Designing a nanobody against a helix-turn-helix protein

A phenylalanine stands out in a loop near the target's C-terminus, offering a binder a broad, nonpolar ring to lean on. The target is an HTH cro/C1-type domain-containing protein from Eubacteriales, possibly one domain of it.

Target sequence: MLFKALRVRMVEKEILQAEVARRAGMAESTLSSRMQGRQPFTAWQIESIADVLQIPPEEWHHYFFDRAPGNKKAG

Starting nanobody: QVQLQESGGGLVQPGGSLRLSCSASGSISNAFFIGWYRQALGKQRELVANIYSNGAIYYIDSVKGRFTISRDNAKNMVYLQMNSLKPEDTAVYFCNAYLISPSGSGDLYGYWGQGTQVTVSS

Co-folded model of the target and the binder:
């Protein structure tokens, strides 16, 4: 399951994914695409989602970069 | 494409020090974050330290006070000073950078070095 920590954080904050998307300024389908690994998160999306979920920058690696190595994200 | 190359690994006794260097083939001034991971034999790769675009620095608890990350944007270098080394620090250390695309789209491109072996053994 991709982005397990992020999914758990949404549950902990009691904020549905659709509401996270709305508050972060994106369509739910856009957030769903990222959560399923079909498209990578942009820097702006990470910042916006982190603001909604109150994730400080020093923790972004844990939530958005699943420890899987990669040299370049496919478009 | 940016290429990352680590150096400075080796064999050292417990309590010793090593300084890892990461040379980037291009600018790292646009890094969203840049830092070091390590992978011990039979274990998953884990974050060690990162420098974020806002200047914040993160260390995992097991290295706090012993390791210091720094960067030199003019030279496209990142460093990890490792002091008071312990056998549990034995791992391959990888430099990692996530760079923000100059296009303005906010796209992130991840780059990894090949790794440098650090062995702490008596």
């Amino acid at each position: 399951m991709l982005f397990k920590a992020l999914r758990v954080r949404m549950v902990e904050k009691e904020i549905l994914q659709a509401e996270v998307a709305r508050r972060a300024g994106m369509a739910e389908s856009t957030l769903s695409s990222r959560m399923q690994g079909r498209q990578p998160f942009t820097a702006w999306q990470i910042e916006s989602i982190a603001d909604v979920l109150q994730i400080p920058p020093e923790e972004w690696h844990h939530y958005f970069f699943d420890r899987a190595p990669g040299n370049k994200k496919a478009g | 494409q940016v290429q990352l190359q680590e150096s400075g690994g080796g064999l050292v006794q417990p309590g010793g020090s090593l300084r890892l260097s990461c040379s980037a083939s291009g600018s790292i001034s646009n890094a969203f974050f840049i830092g070091w991971y390590r992978q011990a034999l039979g274990k998953q790769r884990e974050l060690v330290a990162n420098i974020y675009s806002n200047g914040a620095i993160y260390y995992i608890d097991s290295v706090k006070g012993r390791f210091t990350i720094s960067r030199d944007n003019a030279k496209n270098m990142v460093y990890l000073q490792m002091n008071s080394l312990k056998p549990e620090d034995t791992a391959v250390y990888f430099c990692n950078a996530y760079l923000i695309s100059p296009s303005g789209s906010g796209d992130l491109y991840g780059y990894w070095g090949q790794g440098t072996q650090v062995t702490v053994s008596s």

Numbering runs sequentially along each chain, without an antibody scheme. Every structure here is computed, and the effect of each change is inferred from the modelled interface rather than measured.

At the start, the nanobody's Phe33, Tyr98 and Leu108 surround that ring, the target's Phe65. CDR1 also covers a helical patch around the target's Ile46 and Trp60, CDR2 faces its Pro57, Glu58 and His61, and CDR3 runs past its Ala43 and Trp44. Each mutant is made from the current lead, initially the starting nanobody, and compared with it.

1. Y58R/G104L/Y109D is predicted to destabilize the complex severely. In CDR2, Tyr58 lies against the target's Glu58 and His61, while CDR3's Gly104 and Tyr109 only graze the target. Arginine might seem a natural partner for glutamate, but it gives up the ring beside the histidine. No reliable binding mode emerges, and the three changes cannot be judged separately.

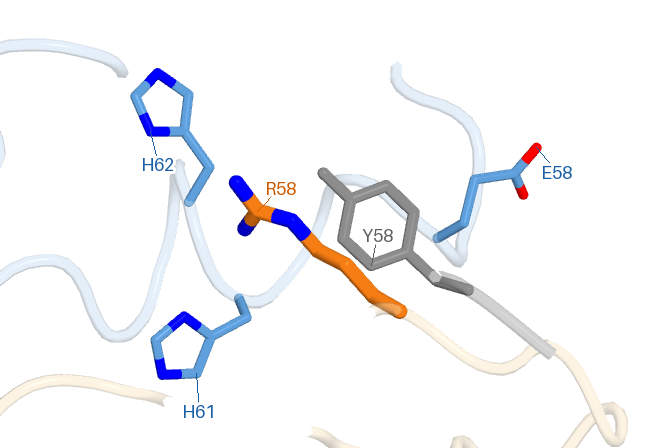
Y58R near the target's Glu58 and His61, with the old side chain gray, the new one orange and target residues blue. Each close-up shows one of several predicted models, with close polar atoms joined by dashes; the text goes by what most predictions agree on, which may be fewer bonds.

2. With F33Y/Y52V/Y109E, predicted affinity rises, and this mutant becomes the current lead. The nanobody shifts, and CDR1's Tyr33 reaches the target's His61 as well as Phe65. In CDR2, Val52 gives up the tyrosine's hydrogen bond to His61 and its contact with Glu58, settling against the target's Pro57 and Trp60. Glu109 has no lasting partner. A compact hydrophobe may suit the proline and indole rings, though no change is tested alone.

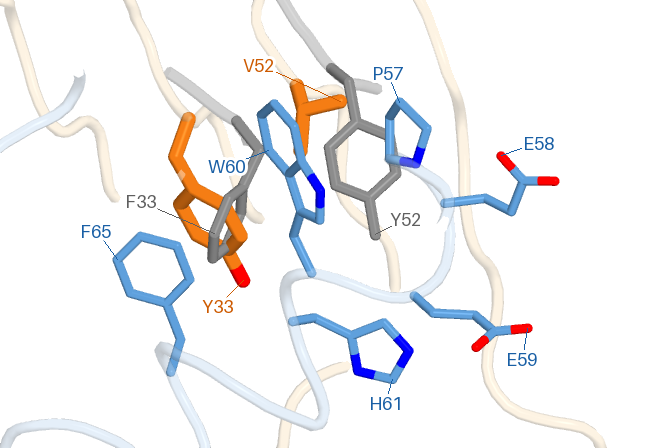
Y52V and F33Y with the target's Pro57, Trp60, His61 and Phe65.

3. F32L/Y98H/G106F is a far poorer predicted binder, with no convincing placement. In the lead, CDR1's Phe32 nestles among the target's Ala43, Ile46, Glu47, Trp60 and Phe65. CDR3's Tyr98 also meets Phe65, and Gly106 forms a backbone-to-backbone hydrogen bond with the target's Ala43. Shrinking two aromatics and enlarging the glycine could each do harm.

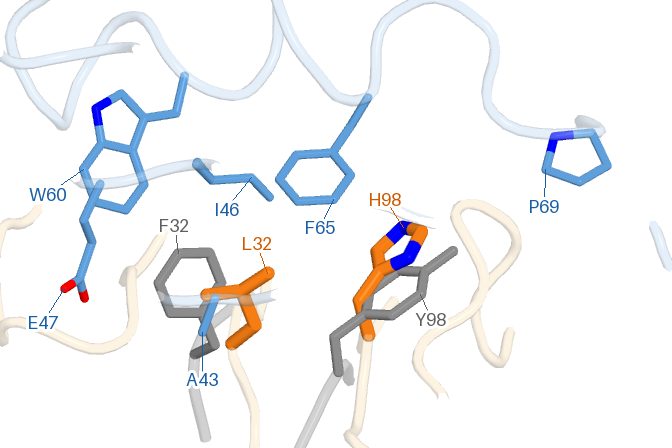
F32L and Y98H with the target's Ala43, Ile46, Trp60 and Phe65.

4. G106E alone lowers predicted affinity. The backbone bond to the target's Ala43 disappears, and the glutamate merely brushes Thr42, Ala43 and Trp44. The nanobody's Asp107 gains a salt bridge to the target's Arg34 and contact with Pro40, and its Leu108 bonds to the backbone of the target's Phe41, but these do not compensate. Glycine, lacking a side chain, probably lets CDR3 approach the helix more closely.

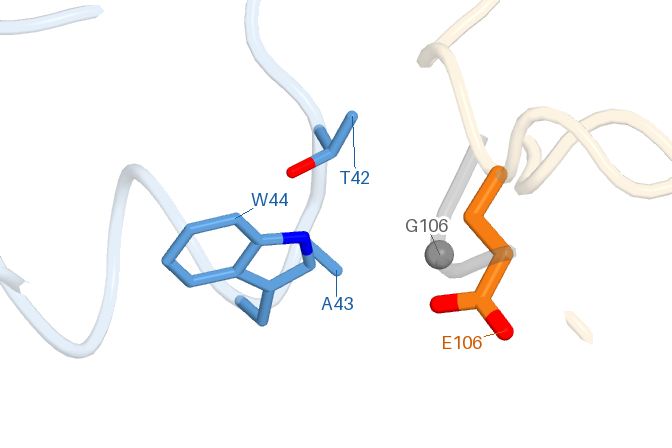
G106E beside the target's Thr42, Ala43 and Trp44.

5. Predicted affinity falls steeply for F32L/S53L/G106Q, and the model cannot settle on a complex. CDR2's Ser53 only skims the target's Glu47 and Trp60, so leucine's effect there is unclear. Like mutant 3, this one replaces both the Phe32 ring and Gly106, and either loss might be responsible.

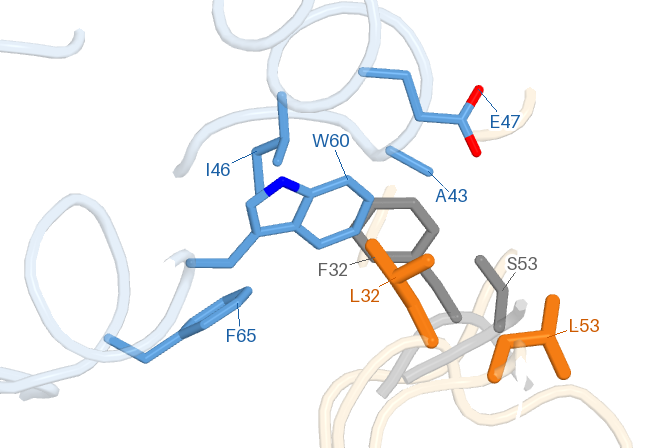
F32L and S53L near the target's Ile46, Glu47 and Trp60.

6. N54D/A56S/S105G is a poorer predicted binder, and its position on the target is uncertain. In the lead, CDR2's Asn54 and Ala56 rest on the target's Pro57, with Ala56 also meeting Glu58, while CDR3's Ser105 has a backbone hydrogen bond to the target's Trp44. Aspartate may be repelled by the nearby glutamate, or glycine may loosen the loop.

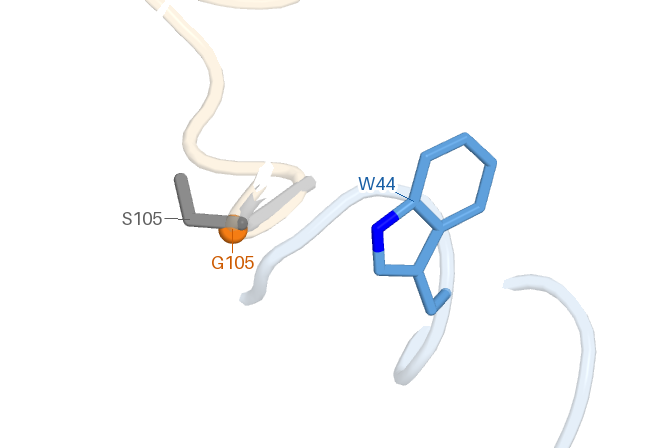
S105G next to the target's Trp44.

7. L108I is predicted to destabilize the complex. CDR3's Leu108 sits against the target's Thr42 and Ala43, whereas isoleucine meets Ala43 and Phe65 in a shifted pose. The two side chains are isomers, so shape is the likely issue: branching next to the backbone may fit this spot badly.

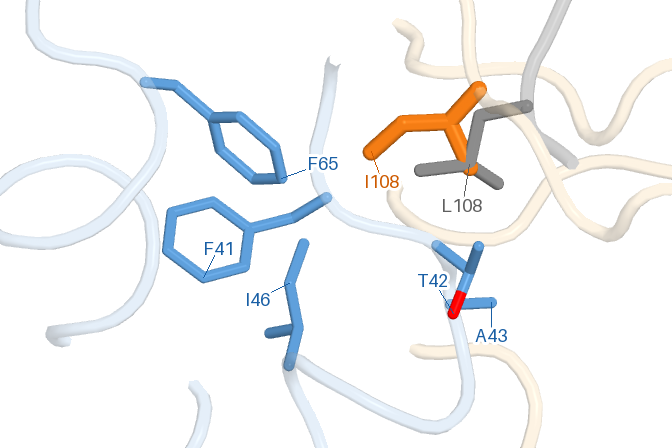
L108I with the target's Thr42, Ala43 and Phe65.

8. For I100V/G104S/G106L, predicted affinity drops sharply, leaving no dependable model of the complex. Ile100 in CDR3 covers the target's Ala43 and Trp44, and valine offers less nonpolar surface. The loop also loses two glycines, at the fringe of Trp44 and at the backbone bond to Ala43. Given mutant 4, the latter is a reasonable suspect.

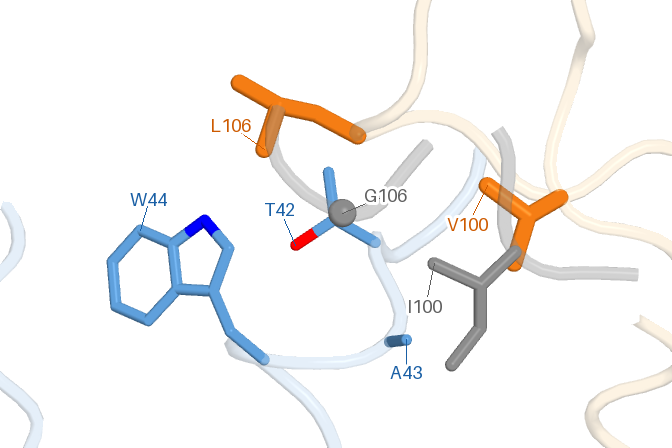
G106L and I100V beside the target's Thr42, Ala43 and Trp44.

9. V52I/G104D/S105N makes a poorer predicted binder. Ile52 keeps valine's partners, the target's Pro57 and Trp60, but the pose moves and the nanobody's Asn54 leaves Pro57. In CDR3, Asp104 has no steady partner, and Asn105 loses the backbone bond to the target's Trp44, only grazing Thr42. Both loops give up contacts, so the cause stays unresolved.

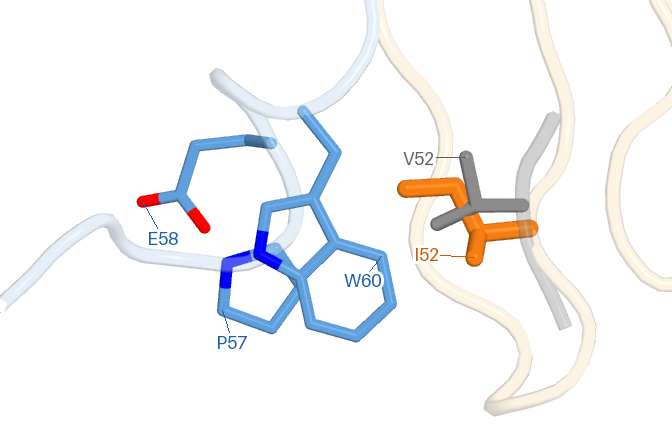
V52I with the target's Pro57, Glu58 and Trp60.

10. Predicted affinity falls with Y33Q/Y58P/I100T. The nanobody's Gln33 still reaches the target's Phe65 but not His61, and its Pro58 trades His61 for the target's Glu58. Polar Thr100 loses hold of the target's Ala43 and Trp44. As the pose shifts, Gly106 loses its backbone bond, and the Asp107 and Leu108 contacts of mutant 4 return. They apparently cannot make up for the lost aromatic and hydrophobic cover.

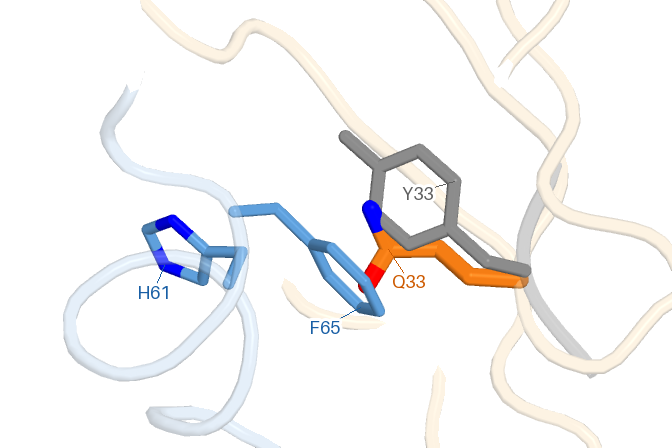
Y33Q with the target's His61 and Phe65.

11. L108Y is predicted to destabilize the complex greatly, and no trustworthy pose remains. Where leucine lies against the target's Thr42 and Ala43, a rigid, hydroxyl-bearing ring probably needs more room than is available.

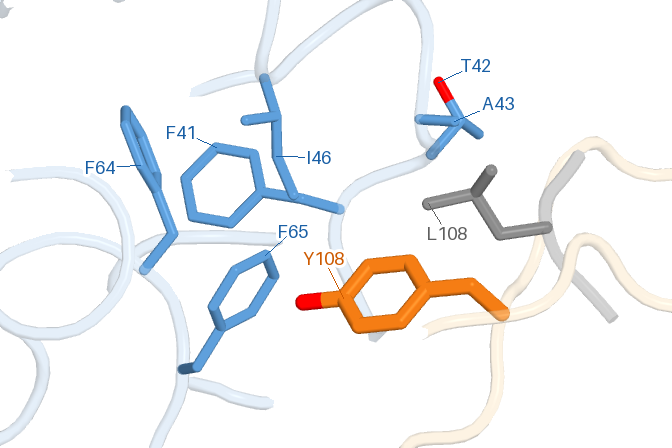
L108Y among the target's Phe41, Thr42, Ala43 and Phe65.

12. L108R is a much poorer predicted binder, with no well-defined complex. Arginine is flexible, but it brings extra length and a charge to leucine's place by the target's Thr42 and Ala43. Neither can neutralize that charge, which may explain the loss.

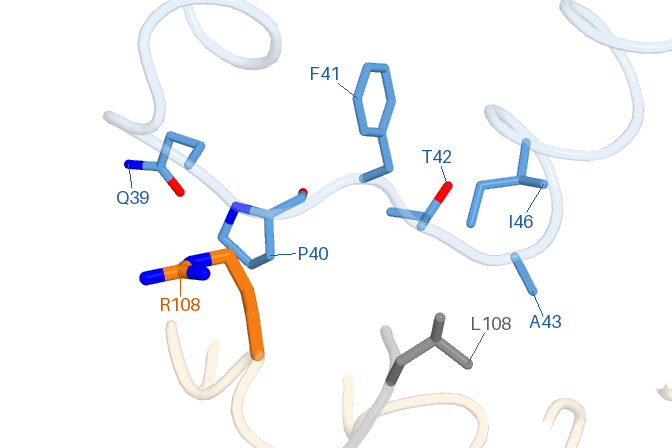
L108R laid onto the earlier design's pose, near the target's Phe41, Thr42 and Ala43.

13. With Y58N/S105H/G106L, predicted affinity falls a long way, and the nanobody cannot be placed with confidence. Asparagine removes the Tyr58 ring from the target's His61. The other changes add bulk where CDR3's backbone bonds to the target's Trp44 and Ala43, and crowding there is one plausible cause.

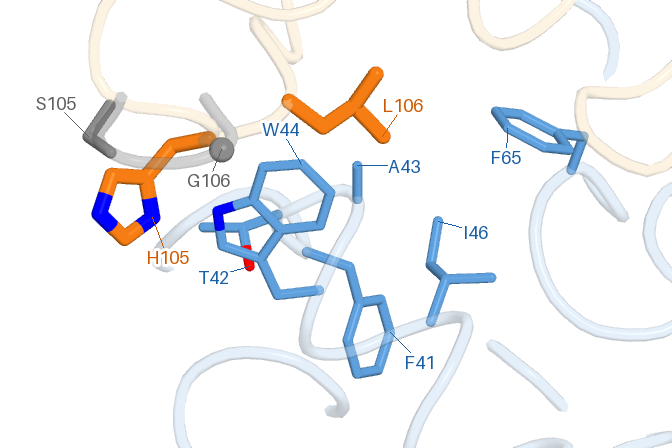
G106L and S105H laid onto the earlier design's pose, beside the target's Thr42, Ala43 and Trp44.

14. V52I/N54I/G106M is predicted to destabilize the complex. In a shifted pose, Ile52 keeps the target's Trp60 but loses Pro57, which Ile54 still meets. Met106 forfeits the backbone bond to the target's Ala43, and the Asp107 and Leu108 contacts of mutant 4 appear again. The resemblance suggests that the trouble at position 106 is having a side chain, charged or not.

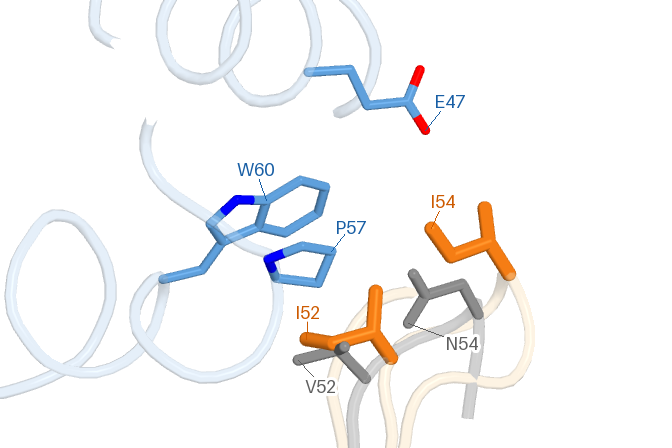
V52I and N54I with the target's Glu47, Pro57 and Trp60.

15. L108M is predicted to stabilize the complex and becomes the current lead. Methionine keeps contact with the target's Ala43 but lets go of Thr42, and the nanobody's Gly104 gains a backbone hydrogen bond to the target's Trp44. An unbranched, uncharged, flexible chain may let CDR3 settle in a way that the other residues tried here do not.

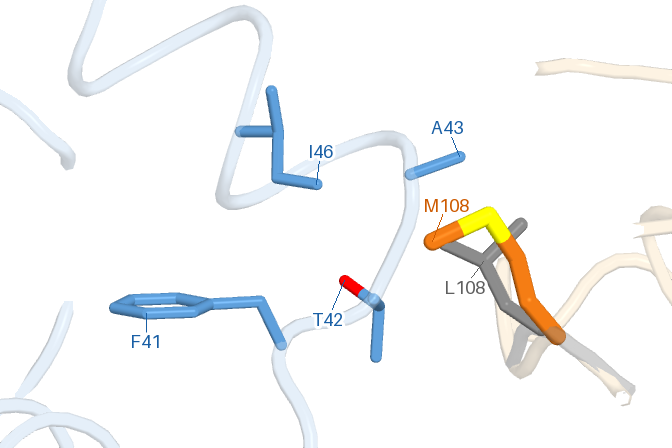
L108M with the target's Phe41, Thr42, Ala43 and Ile46.

16. F32L/Y33W/N54I brings a large fall in predicted affinity, with no credible binding mode. Leucine reduces the side chain filling the target's Ile46 and Trp60 patch, tryptophan enlarges the one against its His61 and Phe65, and isoleucine replaces Asn54 at its Pro57. F32L now accompanies a large loss even with Gly106 intact, which suggests that the ring matters without proving it.

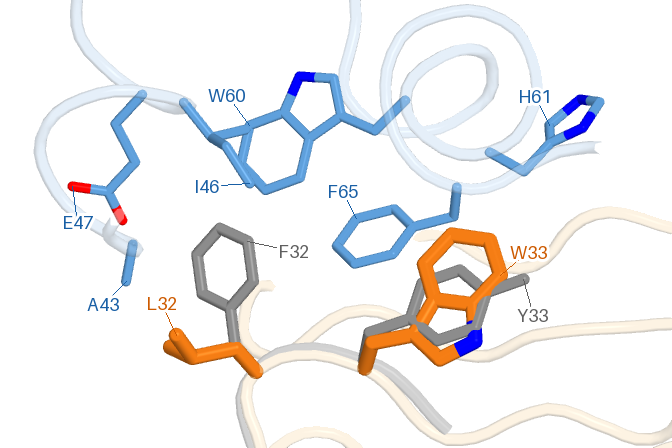
F32L and Y33W laid onto the earlier design's pose, with the target's Ile46, Trp60, His61 and Phe65.

17. I57T/L99I/P102A is a better predicted binder and takes over as the current lead. CDR2's residue 57 only brushes the target's Glu58 before and after, and CDR3's residues 99 and 102 make no lasting contact in either form. The contacts do not explain the gain, though an effect on loop shape is possible.

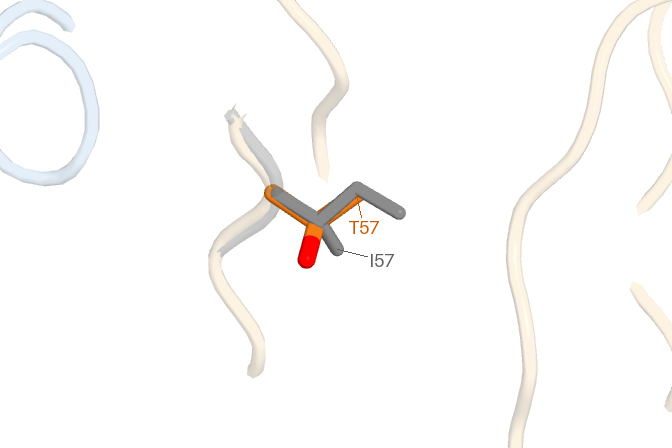
I57T, with no target residue close enough to be drawn.

18. M108F is predicted to destabilize the complex strongly, leaving its geometry undetermined. A rigid ring replaces the pliable methionine against the target's Ala43. Since phenylalanine fares as badly as tyrosine, the ring's bulk is a likelier problem than the hydroxyl.

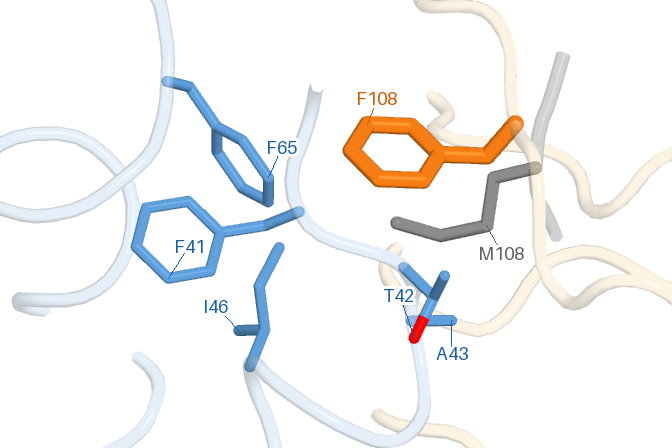
M108F among the target's Phe41, Thr42, Ala43 and Phe65.

The best design overall is mutant 17, carrying F33Y/Y52V/I57T/L99I/P102A/L108M/Y109E. It is a far better predicted binder than the starting nanobody, and its interface is modelled with confidence.

Final nanobody: QVQLQESGGGLVQPGGSLRLSCSASGSISNAFYIGWYRQALGKQRELVANIVSNGATYYIDSVKGRFTISRDNAKNMVYLQMNSLKPEDTAVYFCNAYIISASGSGDMEGYWGQGTQVTVSS

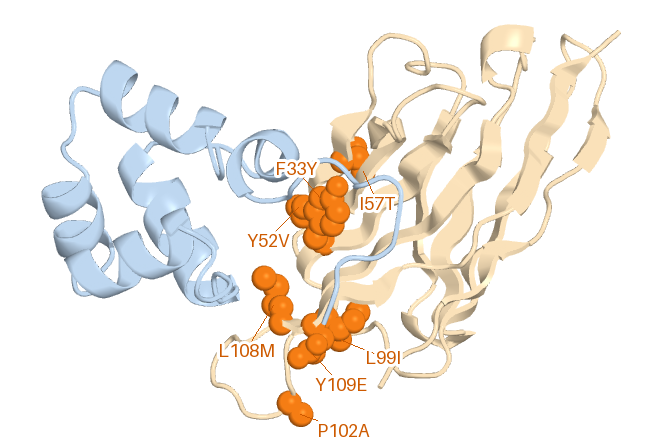
The whole final complex, with the target pale blue, the nanobody pale orange and side chains that differ from the start as orange spheres.

For this target, the predictions favor aromatic cover of its hydrophobic patch. The nanobody's Phe32 sits among the target's Ala43, Ile46, Glu47, Trp60 and Phe65, its Tyr33 and Tyr98 flank Phe65, and its Tyr33 and Tyr58 meet His61. Aliphatic side chains complete the interface, with Val52 on the target's Pro57 and Trp60, and Ile100 on its Ala43 and Trp44. These preferences are tentative, since they come from combined changes.

The clearest evidence concerns CDR3 beside the target's Ala43. The predictions favor glycine at nanobody position 106, preserving the backbone hydrogen bond, and a flexible nonpolar chain at 108, with methionine ahead of leucine. They argue against a side chain at 106, against rings, positive charge or branching next to the backbone at 108, and against trading the close backbone fit for a salt bridge to the target's Arg34.